# A nanobody against a PqqD family protein

Let's begin with a glutamine. It sat on a helix of our target, a bacterial PqqD family protein, a polar residue among largely hydrophobic neighbours, and both CDR2 and CDR3 of the starting nanobody leaned against it. Every structure and effect I describe came from computation, with nothing measured at the bench.

Here was the target: MNASTGQLDIKFEKNPSVVTRKVAGETILVPITKSIGNEPCLYTLDDTATFLWERLDGQRTGRDLVNELALSYEVGQEQAVTDVQAFLEQLKSVELVRSL

And here was the starting binder: QVQLVESGGGLVQAGGSLRLSCAASGYLSSNYAMGWFRQAPGKEREGVAAMTVRGFFALYADSVKGRFTISRDKGKNTVYLQMDSLKPEDTATYYCAAMLLRDASTGKGQWGQGTQVTVSS

Folding the sequences together gives this model.
């Protein structure tokens, strides 16, 4: 099963070790165990990432995220698939999200 | 291979600001990040900030969040580091780097030549 197709059928949740904070309109992720060059680090999300992050609840699949992104933004279905797959791949690669 | 060219370093008083830039030439895949590491004499290299080529988020070392801001030009592989409220402890050689996002913790990737930032009290 290819990885891109598999993401659309899998449920995803936030890694419970990550604390989410809202500061001055920014969404900031504070992972307990992550670093940049041996320094503890924070992640600041853009608007698209914030929208998707808020919907990572262990119940939505990648396909659910695609449908909600396409509905909420004026983007085509193809672009929404591309954006969600990239988002999930990036966040999974640094363990901010987990597949179920 | 990508080549990375930093600019914008200099001497500044504590509390001041500097803006670093880094231009990448060559190909960077969308799953790469570009960012900044720094090294003071006699210390290990440490991460400062990074953001992905594709977008979605930026990473900041705890010690610089709220003072430093990483940004990029749309459609170009150029990143900037706006450094405000500088402290003498920020004195270091600042290196631009490009790497896979998962390698940011180790710093495995492509590196620029470095630009010096000196913050006097």
């Amino acid at each position: 099963m290819n990885a891109s197709t598999g993401q659309l059928d899998i449920k995803f949740e936030k890694n419970p070790s990550v604390v989410t904070r809202k500061v001055a309109g920014e969404t900031i992720l504070v992972p307990i165990t992550k670093s940049i060059g041996n320094e503890p680090c924070l992640y600041t999300l853009d608007d698209t990432a914030t929208f998707l992050w808020e919907r990572l609840d262990g119940q939505r699949t990648g396909r659910d995220l695609v449908n909600e992104l396409a509905l909420s933004y004026e983007v085509g279905q193809e672009q929404a698939v591309t954006d969600v797959q990239a988002f999930l791949e990036q966040l999974k690669s640094v363990e901010l999200v987990r597949s179920l | 291979q990508v080549q990375l060219v930093e600019s914008g370093g200099g001497l500044v008083q504590a509390g001041g600001s500097l803006r670093l830039s880094c231009a990448a030439s060559g190909y960077l895949s969308s799953n790469y990040a570009m960012g900044w590491f720094r090294q003071a004499p006699g210390k290990e290299r440490e991460g400062v900030a990074a953001m992905t080529v594709r977008g979605f988020f930026a990473l900041y070392a705890d010690s610089v969040k709220g003072r430093f801001t990483i940004s990029r030009d749309k459609g170009k592989n150029t990143v900037y580091l706006q450094m405000d409220s500088l402290k003498p402890e920020d004195t270091a050689t600042y290196y631009c780097a490009a790497m896979l996002l998962r390698d940011a913790s180790t710093g495995k990737g492509q590196w620029g030549q470095g630009t010096q930032v000196t913050v006097s009290s």

I number each chain sequentially, without an antibody scheme, which makes that glutamine target Q90. Nearby, binder A58 and Y60 paired backbone to backbone with a target strand at T44 and L42, while the binder's framework and CDR3 met a target loop at I36 and G37. Each mutant was built on the best design so far, which I call the template, and compared with it.

## CDR2 along the target's strand

The first mutation was A50W, and in the model it appeared to leave the binder far worse at binding the target. The alanine, in CDR2, had only grazed target I36. Tryptophan packed against it, and binder E44 gained a hydrogen bond to target N38. But binder R54 came away from target A86, and binder F56 lost its packing on target Q90 and a hydrogen bond to target D46. The bulky ring probably shifted CDR2, buying local contact at the expense of the fit along the helix.

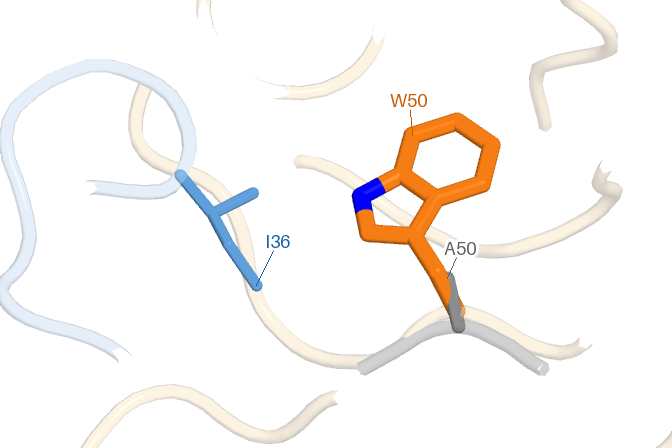
A50W beside target I36, with the old side chain in gray, the new one in orange and the target's residues in blue. In every panel, a dashed line is a polar contact in that particular model; the discussion ignores those that don't recur across predictions.

After F57T, the binder was predicted to hold the target far more loosely than the template did. The phenylalanine had lain against target Y43 and L45 on the strand and Q90 and L91 on the helix. With threonine, no reliable bound arrangement emerged. I infer that a short, partly polar side chain could not fill that largely hydrophobic space.

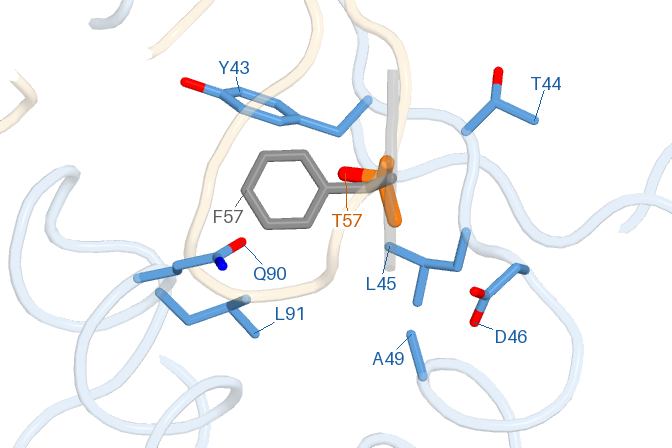
F57T laid onto the earlier pose, among target Y43, L45, Q90 and L91.

Carrying A58L, the binder was severely impaired in predicted binding. This CDR2 alanine had made a backbone hydrogen bond with target T44, and the mutant could not be placed with confidence. Leucine offers the same backbone groups, so the likely trouble was its bulk, at a spot where the two chains had to lie close.

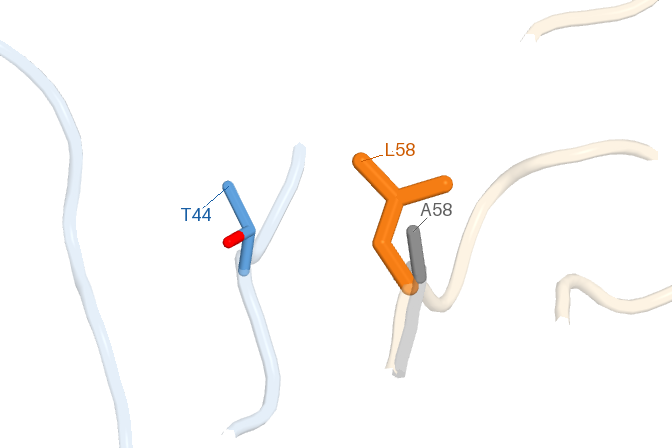
A58L overlaid on the earlier pose, next to target T44.

Together, F56S and L59Y appeared in the model to make the binder much worse at binding. Binder F56 had nestled among target T48, A49, D83, A86, F87 and Q90, with its backbone bonded to target D46, while binder L59 had rested on target Y43. The mutant had no trustworthy pose. Removing a well-surrounded ring could have left a gap, and adding one at 59 could have caused crowding, but this pair did not separate the two.

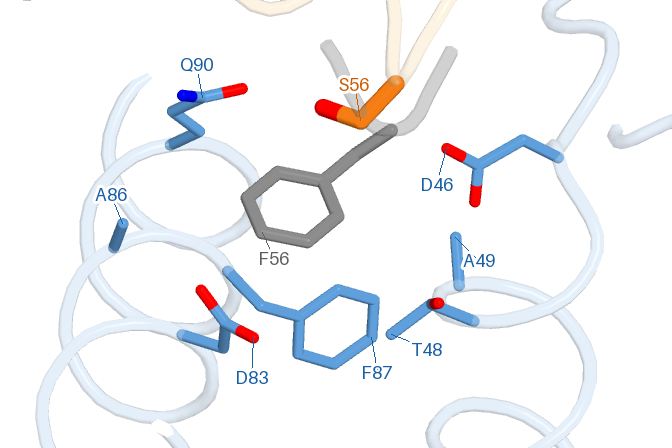
F56S on the earlier pose, with target D46, T48, A49, D83, A86, F87 and Q90.

## CDR3 and the target's loop

After A104V, the binder was expected to grip the target more tightly than the template did. The alanine, in CDR3, had contributed a backbone hydrogen bond with target G37. Valine kept that bond and added packing on target I36, plausibly because its branched hydrocarbon reached a greasy side chain that a lone methyl could not. In the framework, binder Y60 gained contact with target T44, and binder A61 lost contact with target E39. This mutant became the template.

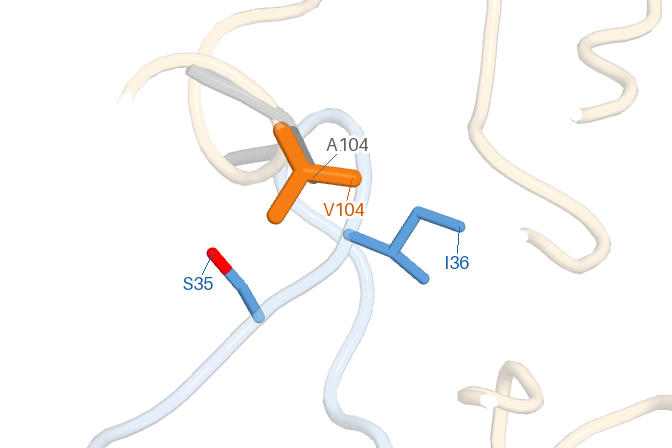
A104V beside target S35 and I36.

With T52G and V104A, the binder was impaired in computed binding relative to that template. Binder T52 had packed on target Q90 and hydrogen bonded to it, whereas glycine hardly reached it. Returning to alanine at 104 gave up the packing on target I36. Binder L101 also left target V94, although binder S30 gained a backbone hydrogen bond to Q90. Undoing the valine probably explained at least part of the loss, so the glycine's own cost remained uncertain.

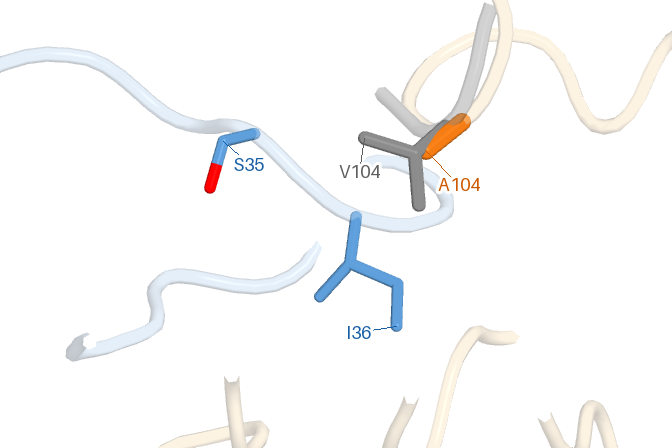
V104A beside target S35 and I36.

## CDR2 at the target's helix

In the model, F57H appeared to leave the binder far worse at binding. The phenylalanine's contacts with target Y43, L45, Q90 and L91 gave way to a complex too uncertain to interpret. Notice that histidine kept a flat ring, though a smaller and more polar one. Taken with the threonine result, this suggested that the site needed hydrophobic bulk as well as a suitable shape.

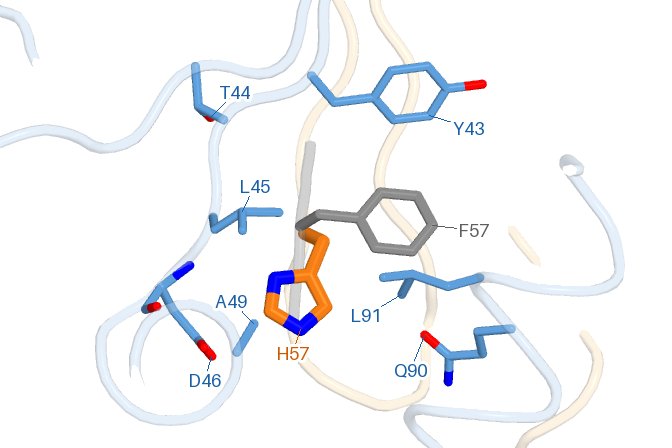
F57H laid onto the earlier pose, among target Y43, L45, Q90 and L91.

After R54K, the binder was predicted to hold on about as tightly as the template. Binder R54 had formed a salt bridge with target D83 in the starting design, but by now it only brushed target T82, D83, A86 and Q90. Lysine brushed Q90 alone, so there was apparently little to lose. Backbone hydrogen bonds appeared from binder S30 to target Q90 and from binder G47 to target I36 and G37, while binder V104 lost its packing on I36. The template stayed as it was.

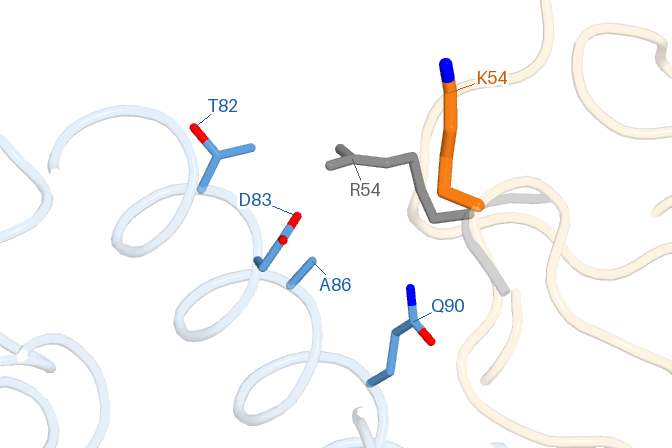
R54K near target T82, D83, A86 and Q90.

Carrying R54K together with M99I, the binder was improved in predicted binding. The lysine again just skimmed target Q90, and neither methionine nor isoleucine at 99, in CDR3, made steady contact with the target. Binder F57 gained packing on target V94, binder S30 gained a backbone hydrogen bond to Q90, and binder T52 lost its hydrogen bond there.

Since R54K alone had been neutral, the comparison pointed to M99I, at least alongside the lysine. No direct contact explained its effect, though a stiffer, branched residue may have altered how the binder's loops settled. Both mutations went into the template.

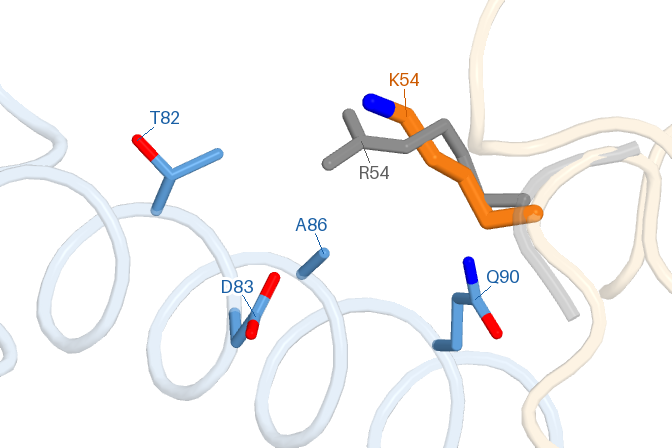
R54K with target T82, D83, A86 and Q90.

## Between strand and helix

L59W appeared, in the model, to make the binder much worse at binding. The leucine had sat against target Y43, and with tryptophan there was no dependable pose. Both side chains are hydrophobic, so greasiness alone was evidently insufficient. I suspect that the broad, rigid indole did not fit beside the paired backbones.

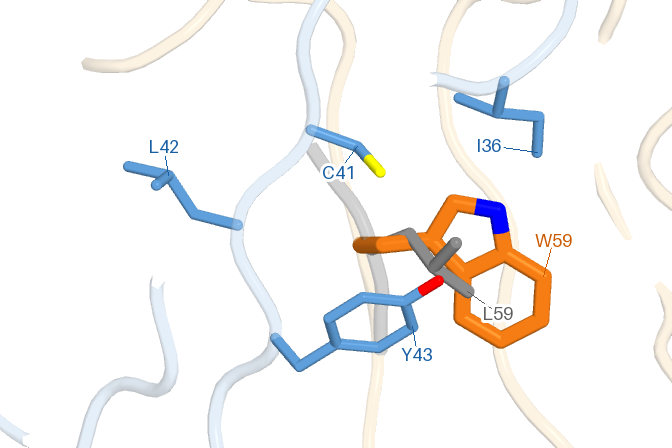
L59W with target I36, C41, L42 and Y43.

After N31M and R102F, the modelled hold on the target was far looser than the template's. Binder N31, in CDR1, had lightly touched target E89, and binder R102, in CDR3, had lightly touched target S93. The methionine now packed on target Q90, the phenylalanine found no steady partner, and binder F57 and L101 both lost their packing on target V94. Making these polar edge residues hydrophobic may have disturbed the centre of the interface, but neither mutation could be blamed individually.

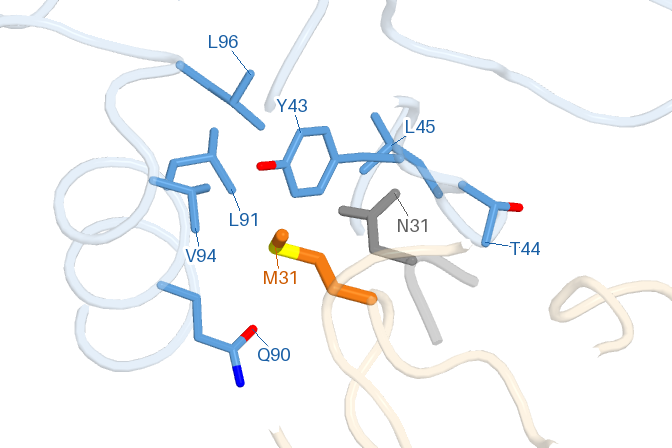
N31M, with the old binder laid onto the new pose, and target residues including Y43, Q90, L91 and V94.

With T52I and F57S, the binder was heavily impaired in predicted binding. Binder T52 had rested on target Q90, and binder F57 had spanned target Y43, L45, Q90, L91 and V94. The mutant's position on the target was unresolved. Given the earlier replacements at 57, serine could well have been enough to cause this, so we learned little about isoleucine at 52.

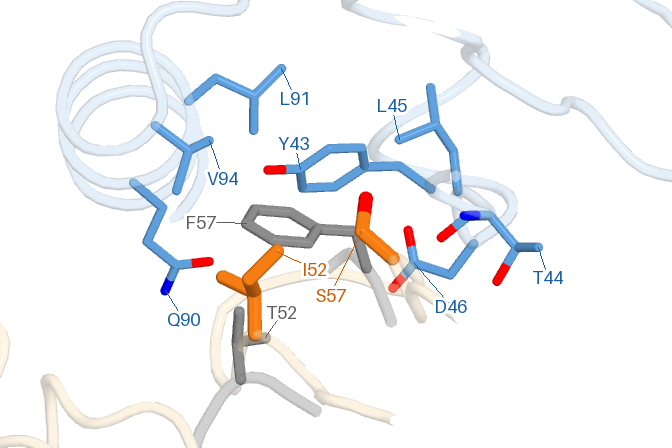
F57S and T52I on the earlier pose, with target Y43, L45, Q90, L91 and V94.

In the model, L59K appeared to leave the binder far poorer at binding. The leucine had packed against target Y43, and the lysine mutant yielded no convincing complex. A charged amine is costly to take out of water without a partner, and this mostly nonpolar patch probably offered none.

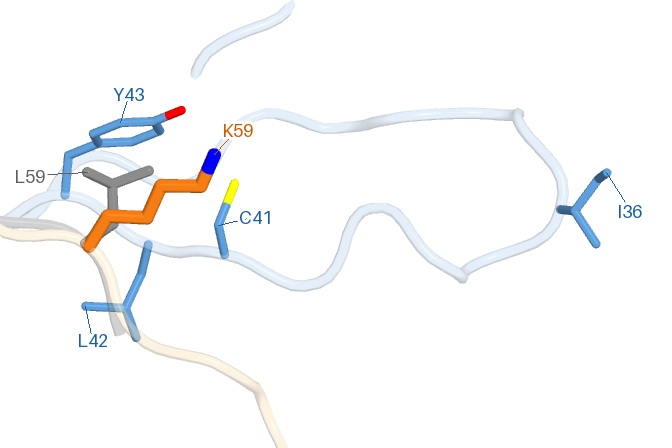
L59K with target I36, C41, L42 and Y43.

After T52P, the binder was predicted to hold the target more tightly than the template did. Proline packed on target Q90, just as threonine had, and the new contacts arose further along CDR2. Binder K54 made a backbone hydrogen bond to Q90, and binder L59 reached target I36. Proline restricts the backbone, so it may have steadied a loop shape that suited the target. Remember, too, that the threonine had already lost its hydrogen bond, which presumably made its hydroxyl cheap to give up. This mutant became the template.

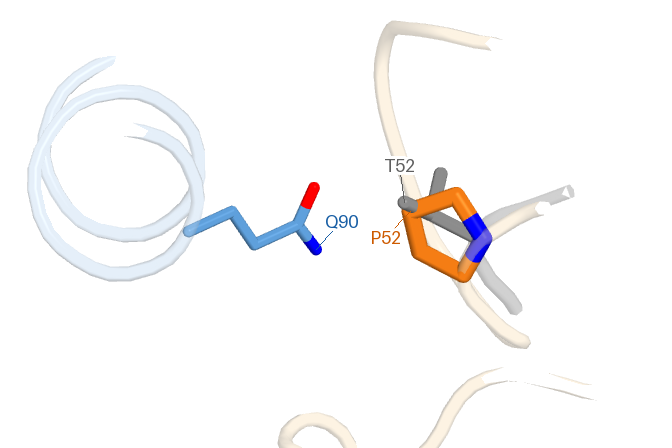
T52P beside target Q90.

Carrying L59N and R102Y, the binder was greatly impaired in computed binding. Binder L59 had by now been packing against target I36, C41 and Y43, whereas binder R102 had only grazed target S93. No reliable pose remained to inspect. A polar asparagine in the leucine's place was the natural suspect, but the tyrosine's share was unknown.

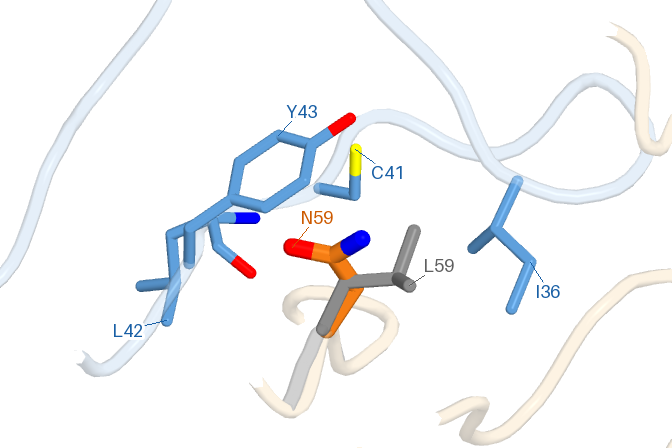
L59N overlaid on the earlier pose, with target I36, C41, L42 and Y43.

## CDR1 and the strand's edge

S30D appeared in the model to leave the binder no better or worse at binding. Serine and aspartate alike only skimmed target Q90, so the new charge probably stayed in water. Binder G47 lost its backbone hydrogen bond with target G37, at no evident cost. The mutation was not kept.

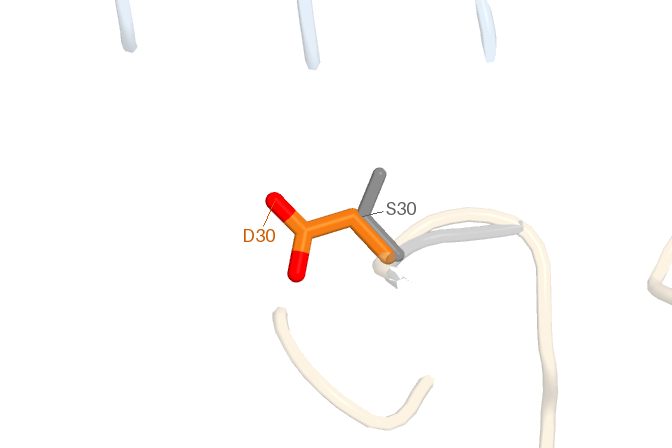
S30D, with no target residue near enough to draw.

After N31D, the binder's predicted grip was about the same as the template's. Neither side chain touched the target steadily, which was likely why swapping an amide for an acid mattered so little. Binder F57 lost its packing on target Q90 but retained its hydrophobic partners. The template kept its asparagine.

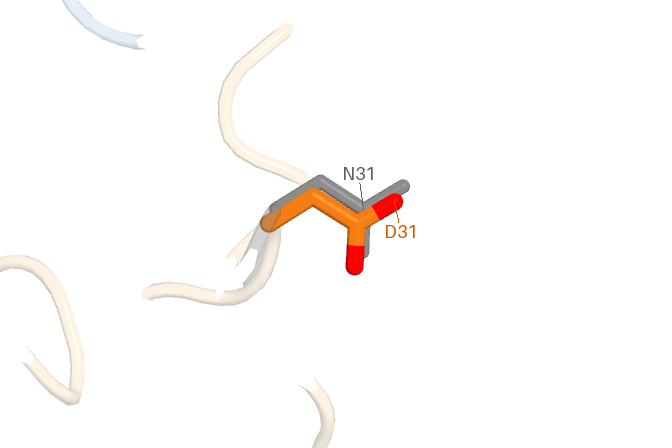
N31D, with no target residue within drawing distance.

With A58S, the binder was essentially unchanged in predicted binding. Serine preserved the alanine's backbone hydrogen bond with target T44, and no other contact changed. Compare that with leucine at the same position: the site seemed to tolerate a hydroxyl as long as the side chain stayed small. Alanine remained in the template.

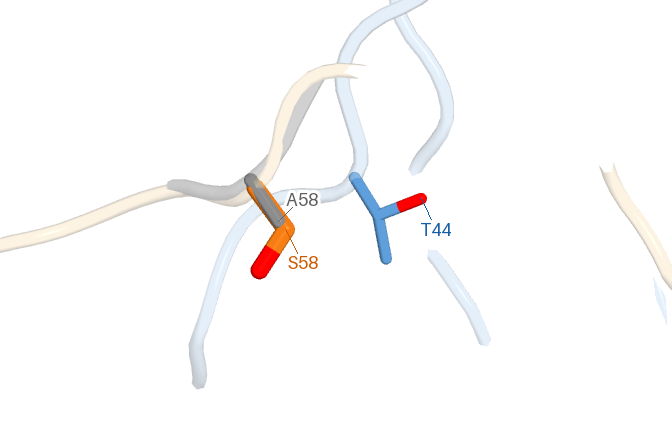
A58S next to target T44.

In the model, S30V appeared to make the binder neither better nor worse at binding. Valine, like serine, made only glancing contact with target Q90, and it was not carried forward. Polar, charged and hydrophobic residues had now fared alike here, suggesting that this side chain lay too far out to matter much.

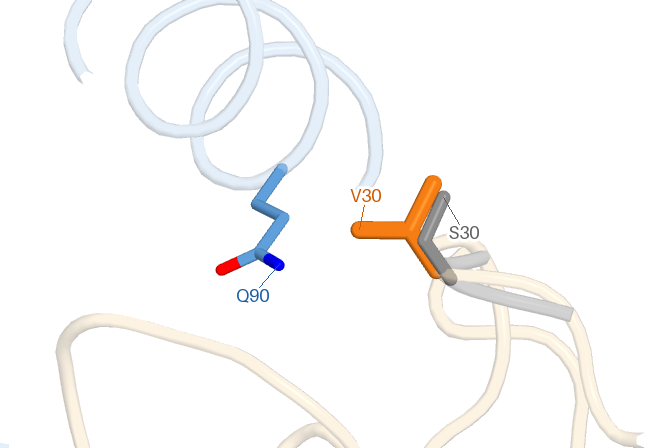
S30V near target Q90.

## The interface as a whole

The best design overall was the template that carried T52P, R54K, M99I and A104V. It was predicted to bind far better than the starting nanobody, and its interface was modelled with confidence.

Here was its sequence: QVQLVESGGGLVQAGGSLRLSCAASGYLSSNYAMGWFRQAPGKEREGVAAMPVKGFFALYADSVKGRFTISRDKGKNTVYLQMDSLKPEDTATYYCAAILLRDVSTGKGQWGQGTQVTVSS

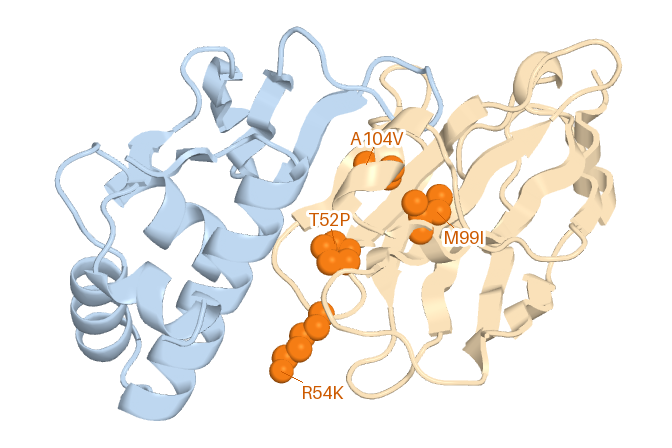
The whole final complex, with the target in pale blue, the binder in pale orange and the side chains that differ from the start as orange spheres.

So what did this target want from a binder? Above all, the predictions favored a hydrophobic CDR2 on a base of backbone pairing, with binder residues 56, 58, 60 and 62 bonded to target D46, T44, L42 and P40. They favored phenylalanine at binder 57 to bridge strand and helix, a small alanine or serine at 58, and leucine at 59 against target I36, C41 and Y43. Binder F56 also looked worth keeping, although it was never replaced on its own.

Around that core, they favored proline at binder 52 against target Q90, valine at 104 against target I36, and isoleucine at 99 in the company of lysine at 54. Binder L101 on target Q90 and V94, binder F37 on the target's loop, and the salt bridge from binder K65 to target E26 were all present in the best design but never varied. Binder 30 was permissive, and 31 accepted aspartate.

The predictions argued against smaller polar residues at binder 57, tryptophan at 50, leucine at 58, and a large ring or a positive charge at 59. Aromatic residues at 102 appeared only in poorly faring pairs, so they remained suspect without proof. The modelled gains came from modest changes around the core, with its hydrophobic side chains and backbone pairing left intact.